# Reshaping a nanobody against HesB

The target was the Fe-S cluster assembly protein HesB from a Streptosporangiales bacterium.

Target sequence, possibly a single domain: MLALTDNAVSVIRQLASTTETPETTGVRIATSDEETLSLALAPEATDGDQVVENQGARVYLAGDAATLLNDRTLDAAVEEDGSVQFFVAPDAPETPQEG

Starting nanobody, numbered sequentially along the chain: QVQLVESGGGLVQPRGSLRLSCAASGFFVIILKRSWYRQAPGKEREMVSTIDILYGTTNYSDSVKGRFTISRDNAKNTVYLHMNSLKPEDTAVYYCNAGSRYDAPWGQGTQVTVSS

In silico complex, binder last:
Amino acid sequence: MLALTDNAVSVIRQLASTTETPETTGVRIATSDEETLSLALAPEATDGDQVVENQGARVYLAGDAATLLNDRTLDAAVEEDGSVQFFVAPDAPETPQEG
Amino acid sequence: QVQLVESGGGLVQPRGSLRLSCAASGFFVIILKRSWYRQAPGKEREMVSTIDILYGTTNYSDSVKGRFTISRDNAKNTVYLHMNSLKPEDTAVYYCNAGSRYDAPWGQGTQVTVSS
Repeated sequence: MLALTDNAVSVIRQLASTTETPETTGVRIATSDEETLSLALAPEATDGDQVVENQGARVYLAGDAATLLNDRTLDAAVEEDGSVQFFVAPDAPETPQEG
Repeated sequence: QVQLVESGGGLVQPRGSLRLSCAASGFFVIILKRSWYRQAPGKEREMVSTIDILYGTTNYSDSVKGRFTISRDNAKNTVYLHMNSLKPEDTAVYYCNAGSRYDAPWGQGTQVTVSS
């Protein structure tokens, strides 16, 4: 299951609240191609989505994205220009050090 | 909608070291694979190194194994190429790529020149 940092929770809640959208609005994550995940605001889950909720932040994971992000942590940062970037935070040591 | 900016290139002496950076930006995307390529004058652009963002798995071309190291800083959406034991043969424009395919987004490139 995907975990959310406090930063990610805060950013997702802010994004969902700045539009006149349903209470169920969250961030949907899906594969856009083999090497990229796309994120978008979605008013509700699509059939088959995995739903992650934490402190009022909702994330909807399409099947491929749910598999890739299983046991990962979604984080967010605010850039110097005020823009938001989502990224996968490290949870454990990476294999390159061990290989 | 992904933008890539390379930096850190320059002139260096043989056996010297250099660190290249590639910062990525793009609204509402997470790039899962990043790579470095290089192109020397009169030669085809060749893969140098790749990194998988989720698993941290790295790959290197034979010509750079043991000398170059790719790393990542996910919070800055940036990958690095640490180049050690540089040779004149490493002289090239170095490009980052937001994937591992030619149709993935490219940066503008940064020149690395190893004096002979």

Every structure and effect on binding here was a model's prediction, presumably a reasonable guess, but never a measurement.

## 1. Valine in place of Phe28

We begin in the nanobody's CDR1, where the first candidate had valine in place of Phe28. The ring lay against the target's Leu15, Leu39 and Phe86, and its backbone hydrogen-bonded with that of Leu39.

The model predicted a large loss, so the starting sequence remained the working design. No reliable binding arrangement emerged, perhaps because valine could not cover that hydrophobic patch.

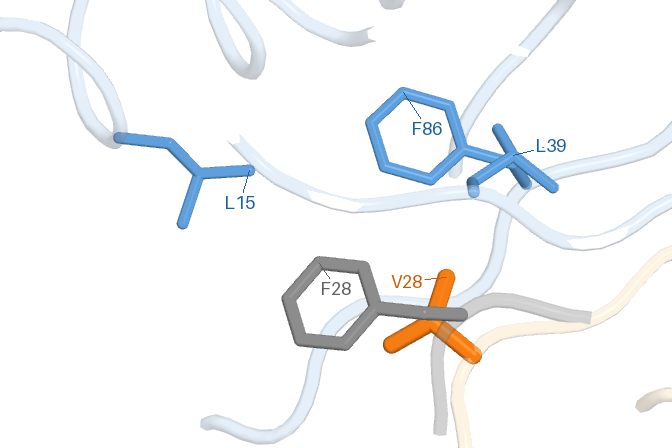
Valine in place of Phe28 near Leu15, Leu39 and Phe86, with the old side chain gray, the new one orange and target residues blue. The close-ups each come from a single predicted structure, whose polar contacts are dashed; the text goes by what most predictions agree on, which may be fewer bonds.

## 2. Valine in place of Gly56

Over in CDR2, Gly56 only grazed the target's Glu94 and Thr95.

With valine there, the nanobody was predicted to bind worse, and glycine stayed. The model could not place this candidate with confidence. Glycine permits backbone angles that valine resists, and the loop may have needed them.

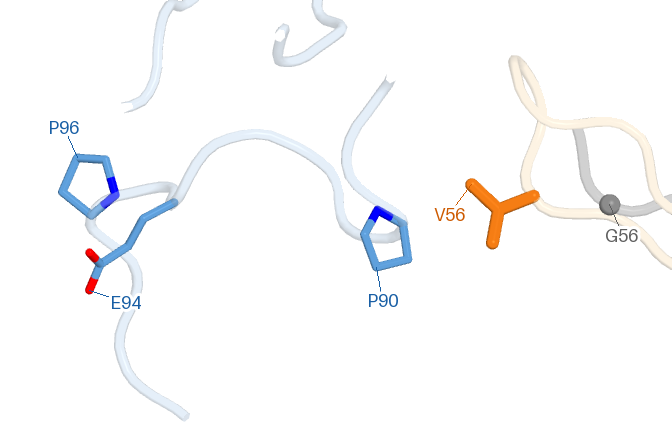
Valine in place of Gly56, with the target's Pro90, Glu94 and Pro96.

## 3. Glycine in place of Ser100

Ser100, in CDR3, hydrogen-bonded to the target's Glu35 through both backbone and side chain.

Glycine made binding far less likely, by the model, and was dropped. The complex became uncertain, plausibly because Glu35 had lost a hydroxyl partner and the loop had loosened.

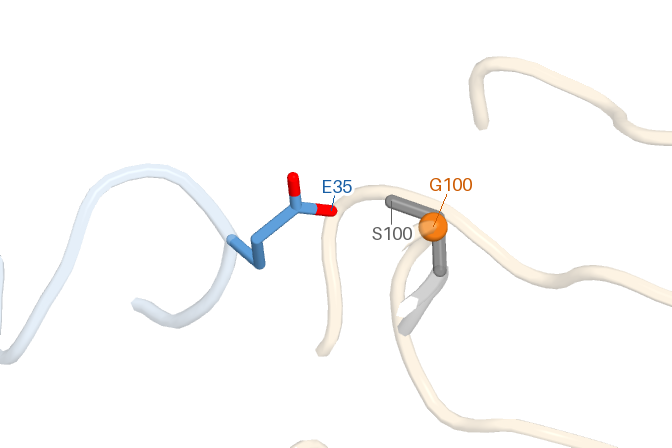
Glycine in place of Ser100, beside the target's Glu35.

## 4. Leucine in place of Gly26

Back in CDR1, Gly26 sat at the fringe of the interface, just brushing the target's Gln85.

Leucine was a predicted gain, and this candidate became the working design. The new residue reached the target's Val84 and Gln85 only lightly, so contacts hardly explained the result. It may have steadied the loop.

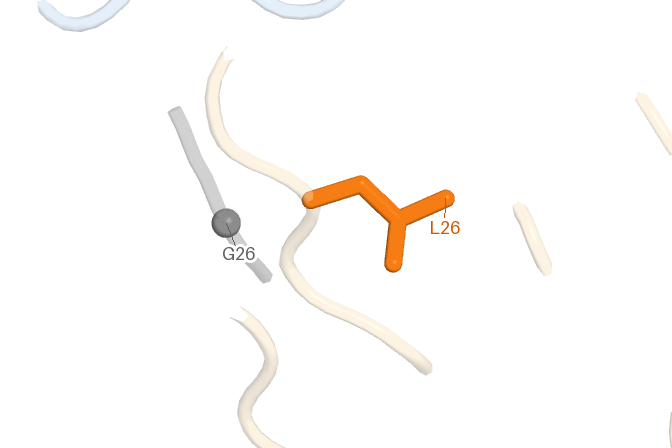
Leucine in place of Gly26, with no target residue close enough to draw.

## 5. Histidine in place of Phe28

In the working design, Phe28 rested on the target's Leu15 and Leu39 and kept its backbone bond with Leu39.

The modelled interaction got much weaker with histidine, so phenylalanine stayed. The backbone bond survived, but the side-chain packing disappeared. A smaller, polar ring was apparently a poor match for these leucines.

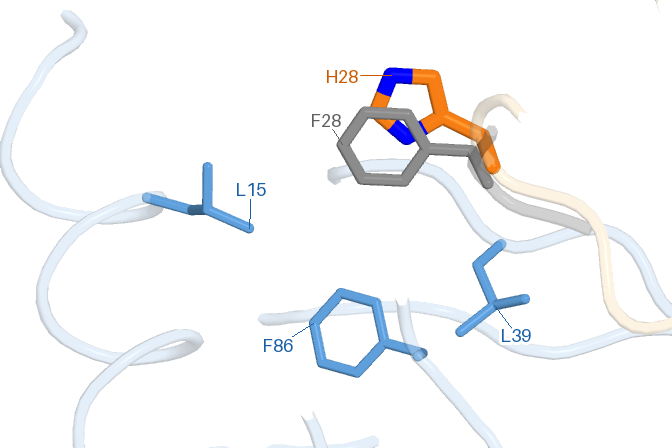
Histidine in place of Phe28, with the target's Leu15, Leu39 and Phe86.

## 6. Phenylalanine in place of Ile30

Ile30 paired its backbone with the target's Leu37, while its side chain nestled against Leu37, Leu39 and Val88.

This replacement was predicted to be very harmful and was discarded. The model found no convincing fit. Both residues are hydrophobic, so the ring's bulk or shape was the likelier problem.

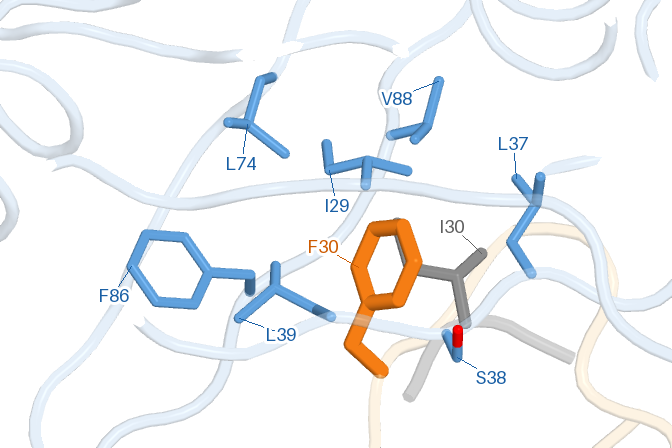
Phenylalanine in place of Ile30, among target residues including Leu37, Leu39, Phe86 and Val88.

## 7. Glycine in place of Phe28

Now consider removing the side chain of Phe28, which lay against the target's Leu15 and Leu39.

The candidate was predicted to bind worse and was set aside. Only the backbone bond with Leu39 remained, again suggesting that the ring's packing mattered. Yet glycine cost less than valine or histidine had, an order the contacts did not explain.

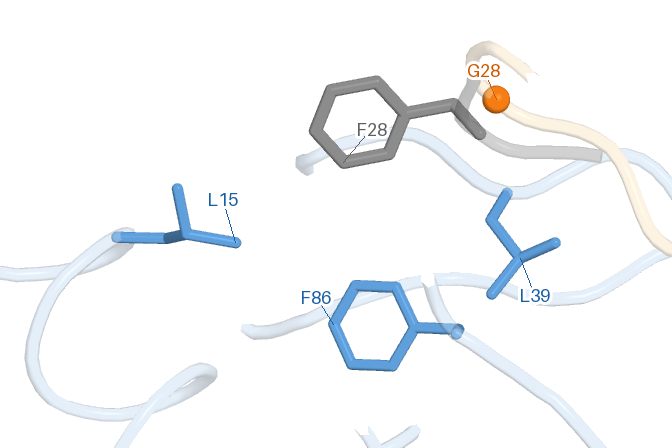
Glycine in place of Phe28, facing the target's Leu15, Leu39 and Phe86.

## 8. Histidine in place of Leu32

Further along CDR1, Leu32 made a backbone bond with the target's Glu35 and leaned on Glu35, Thr36 and Leu37.

Histidine brought a large predicted loss, and leucine was kept. The nanobody's placement became unreliable. A flat, polar ring probably could not stand in for leucine's hydrocarbon surface.

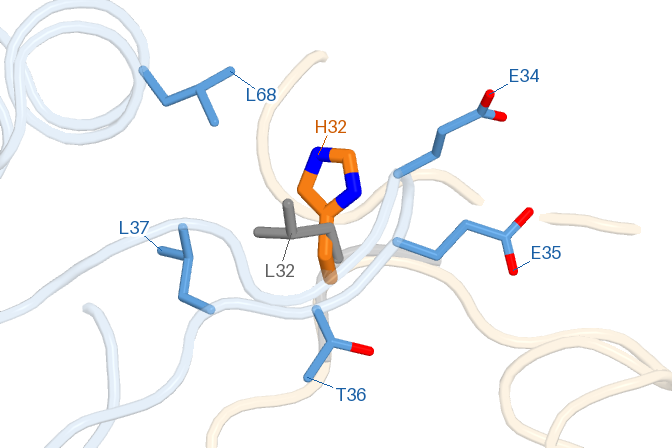
Histidine in place of Leu32, overlaid on the earlier pose, with the target's Glu34 through Leu37 and Leu68.

## 9. Tryptophan in place of Phe27

Phe27, also in CDR1, had no lasting contact with the target.

By the model, tryptophan made the nanobody less likely to bind, so the working design stood. The larger ring found no stable partner either, leaving the loss unexplained by contacts.

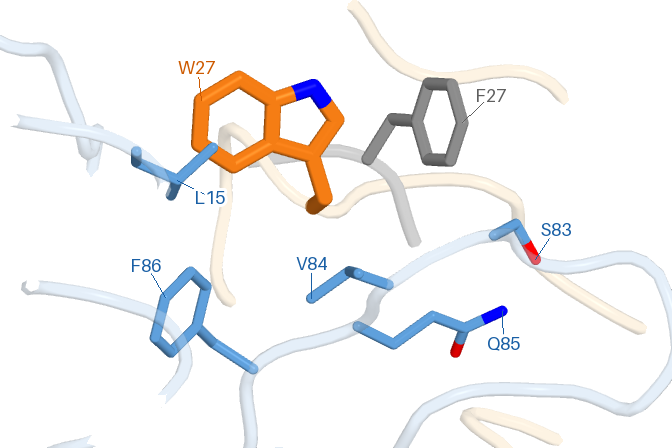
Tryptophan in place of Phe27, with the target's Leu15 and Ser83 through Phe86.

## 10. Glutamate in place of Leu54

In CDR2, Leu54 touched the target's Leu68 and Val88, and its backbone hydrogen-bonded to the target's Arg72.

The modelled interaction got weaker, and glutamate was not adopted. It kept the backbone bond and lay against Arg72, but gave up Leu68 and Val88. The nanobody's Val29 and Leu32 also lost their packing with the target's Thr36. Approaching an opposite charge seemingly did not repay those losses.

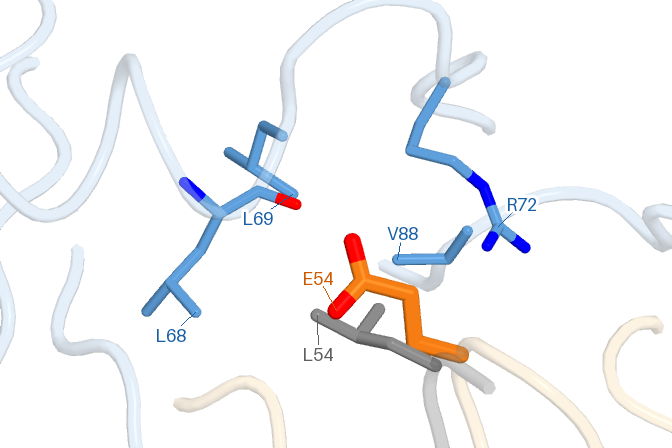
Glutamate in place of Leu54, with the target's Leu68, Leu69, Arg72 and Val88.

## 11. Threonine in place of Ser100

We return to Ser100, whose backbone and hydroxyl both bonded to the target's Glu35.

Threonine was predicted to be helpful and joined Leu26 in the working design. It preserved the hydrogen bonding and added packing against Glu35. Taken with the glycine result, this suggested that the hydroxyl mattered and an extra methyl group improved the fit.

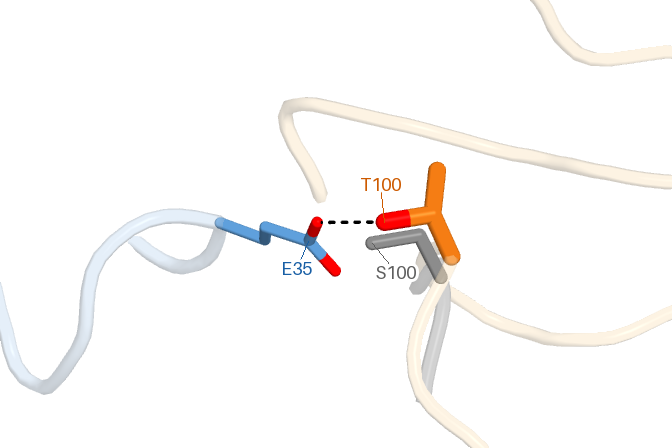
Threonine in place of Ser100, next to the target's Glu35.

## 12. Tyrosine in place of Lys33

Lys33, in CDR1, also lay against the target's Glu35.

With tyrosine, predicted binding was far worse, so lysine stayed. The ring still touched Glu35, and contacts alone gave no explanation. Losing a positive charge beside that acidic residue was one possibility.

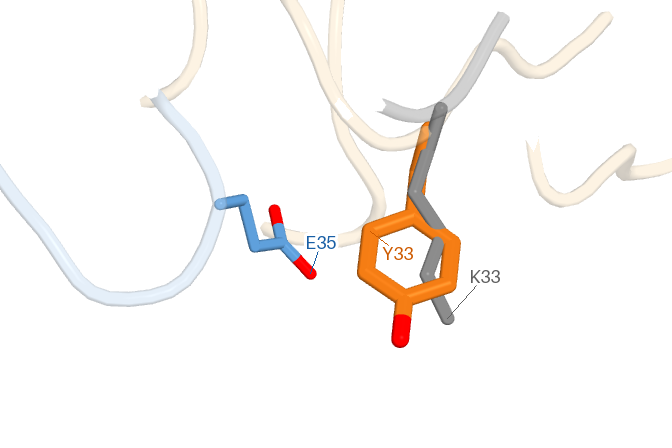
Tyrosine in place of Lys33, beside the target's Glu35.

## 13. Arginine in place of Leu54

Recall that Leu54 met the target's Leu68 and Val88, with a backbone bond to Arg72.

Arginine made the modelled interaction stronger and was carried forward. It retained the Val88 contact and the backbone bond, lay along Arg72, and hydrogen-bonded to the backbone of Leu68.

Neighbours adjusted too. The nanobody's Ile31, Leu32 and Ile53 gained packing with the target's Thr36, Leu68 and Val88, respectively, while its Val29 lost packing with Thr36 and its Ile30 with Leu37. Arginine's long stem and hydrogen-bonding tip probably suited this mixed surface.

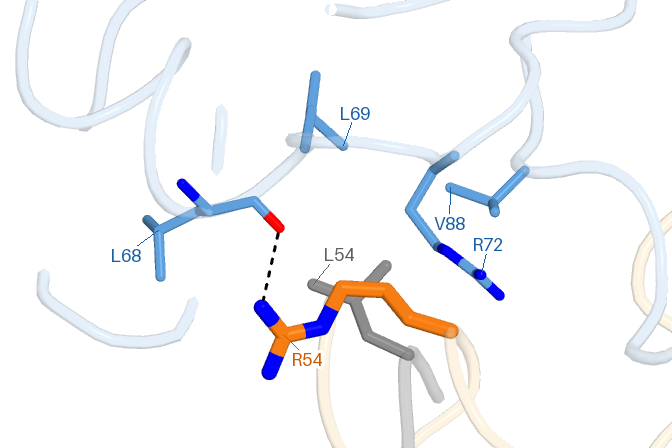
Arginine in place of Leu54, with the target's Leu68, Leu69, Arg72 and Val88.

## 14. Lysine in place of Arg54

This replacement kept the positive charge of Arg54, which bonded to the target's Leu68 backbone and touched Arg72 and Val88.

The predicted loss was large, and arginine remained. The model no longer settled on a trustworthy complex. Since even uncharged leucine had been tolerated, shape and hydrogen-bond geometry seemed to matter more than positive charge.

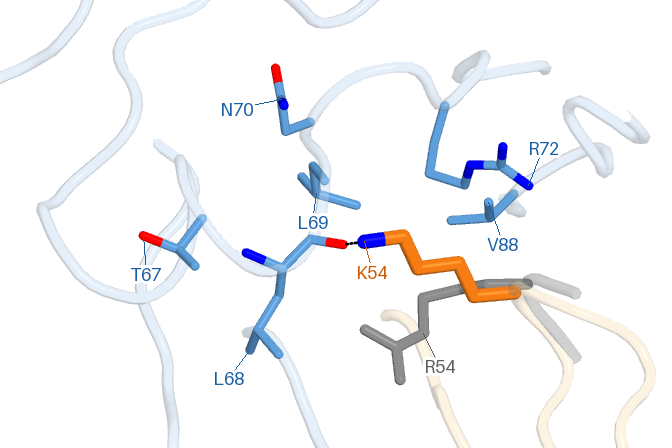
Lysine in place of Arg54, with target residues including Leu68, Arg72 and Val88.

## 15. Threonine in place of Val29

By now Val29, in CDR1, only skimmed the target's Thr36, Leu37, Leu39 and Phe86.

Threonine was predicted to bind much worse and was rejected. The same light contacts persisted, although the nanobody's Ile53 lost its packing with the target's Val88. Added polarity may have disturbed the loop, but the contacts said little about so large an effect.

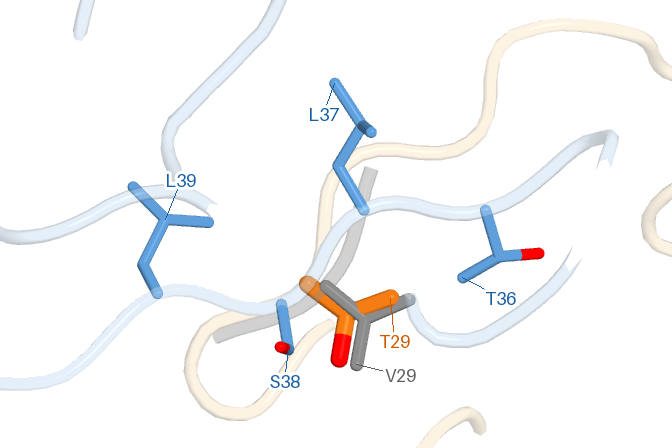
Threonine in place of Val29, alongside the target's Thr36 through Leu39.

## 16. Leucine in place of Tyr55

Tyr55, in CDR2, rested against the target's Arg72.

Binding became far less likely, by the model, so tyrosine was retained. Leucine scarcely reached Arg72, and the nanobody shifted. Its Leu32 lost packing with the target's Leu68, as did its Ile53 and Arg54 with Val88. Aromatic rings pair well with arginine, and this one may have positioned the whole loop.

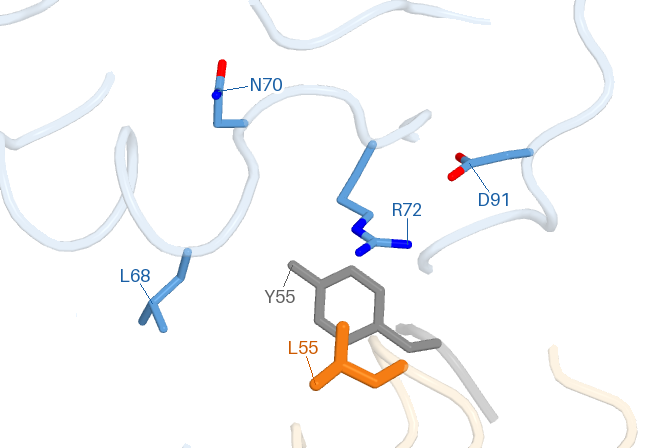
Leucine in place of Tyr55, with the target's Leu68, Asn70, Arg72 and Asp91.

## 17. Valine in place of Ile30

Ile30 still paired its backbone with the target's Leu37 and touched Leu39. Valine shortened it by a single carbon.

The modelled interaction got far weaker, and isoleucine stayed. No dependable arrangement was found. With both a larger and a smaller residue faring badly, the site appeared to demand a close fit.

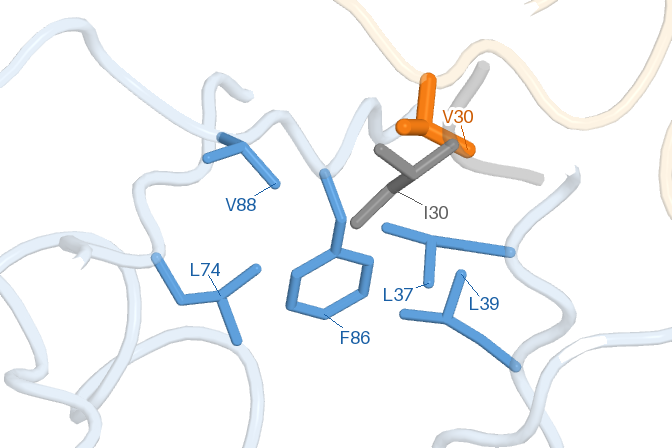
Valine in place of Ile30, with the target's Leu37, Leu39, Leu74, Phe86 and Val88.

## What the predictions favored

The best design carried leucine in place of Gly26, arginine in place of Leu54 and threonine in place of Ser100. It was predicted to bind far better than the start, with a confidently modelled interface.

Final sequence: QVQLVESGGGLVQPRGSLRLSCAASLFFVIILKRSWYRQAPGKEREMVSTIDIRYGTTNYSDSVKGRFTISRDNAKNTVYLHMNSLKPEDTAVYYCNAGTRYDAPWGQGTQVTVSS

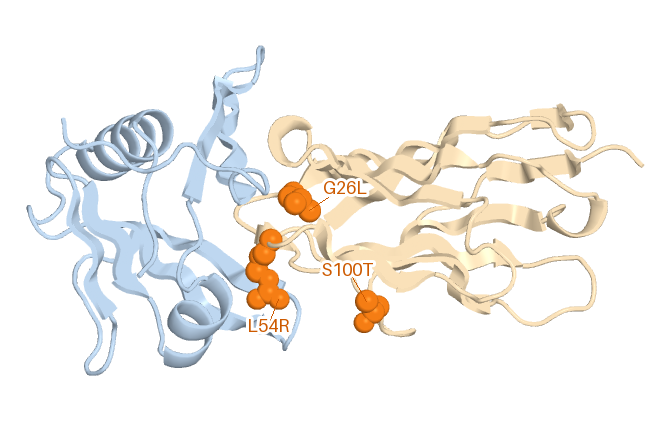
The final complex, with the target pale blue, the nanobody pale orange and the changed side chains as orange spheres.

So what did HesB want? The predictions favored a CDR1 running alongside a target strand, with the nanobody's Phe28, Ile30 and Leu32 pairing backbones with the target's Leu39, Leu37 and Glu35. Those positions preferred a large nonpolar ring, isoleucine's particular shape and an aliphatic side chain, respectively. At the edge, the nanobody's Leu26 ended up with a backbone bond to the target's Gln85.

Around the target's Glu35, the model favored lysine at nanobody position 33 and a hydroxyl at 100, with threonine ahead of serine. Near the target's Leu68, Arg72 and Val88, it favored arginine at 54, which both packed and hydrogen-bonded, and tyrosine's ring at 55.

The predictions argued against adding polarity at nanobody positions 28, 29 or 32, resizing 28 or 30, and enlarging Phe27 or Gly56 despite their scant contacts. They also warned against trusting chemical resemblance, since lysine at 54 and valine at 30 both brought large predicted losses.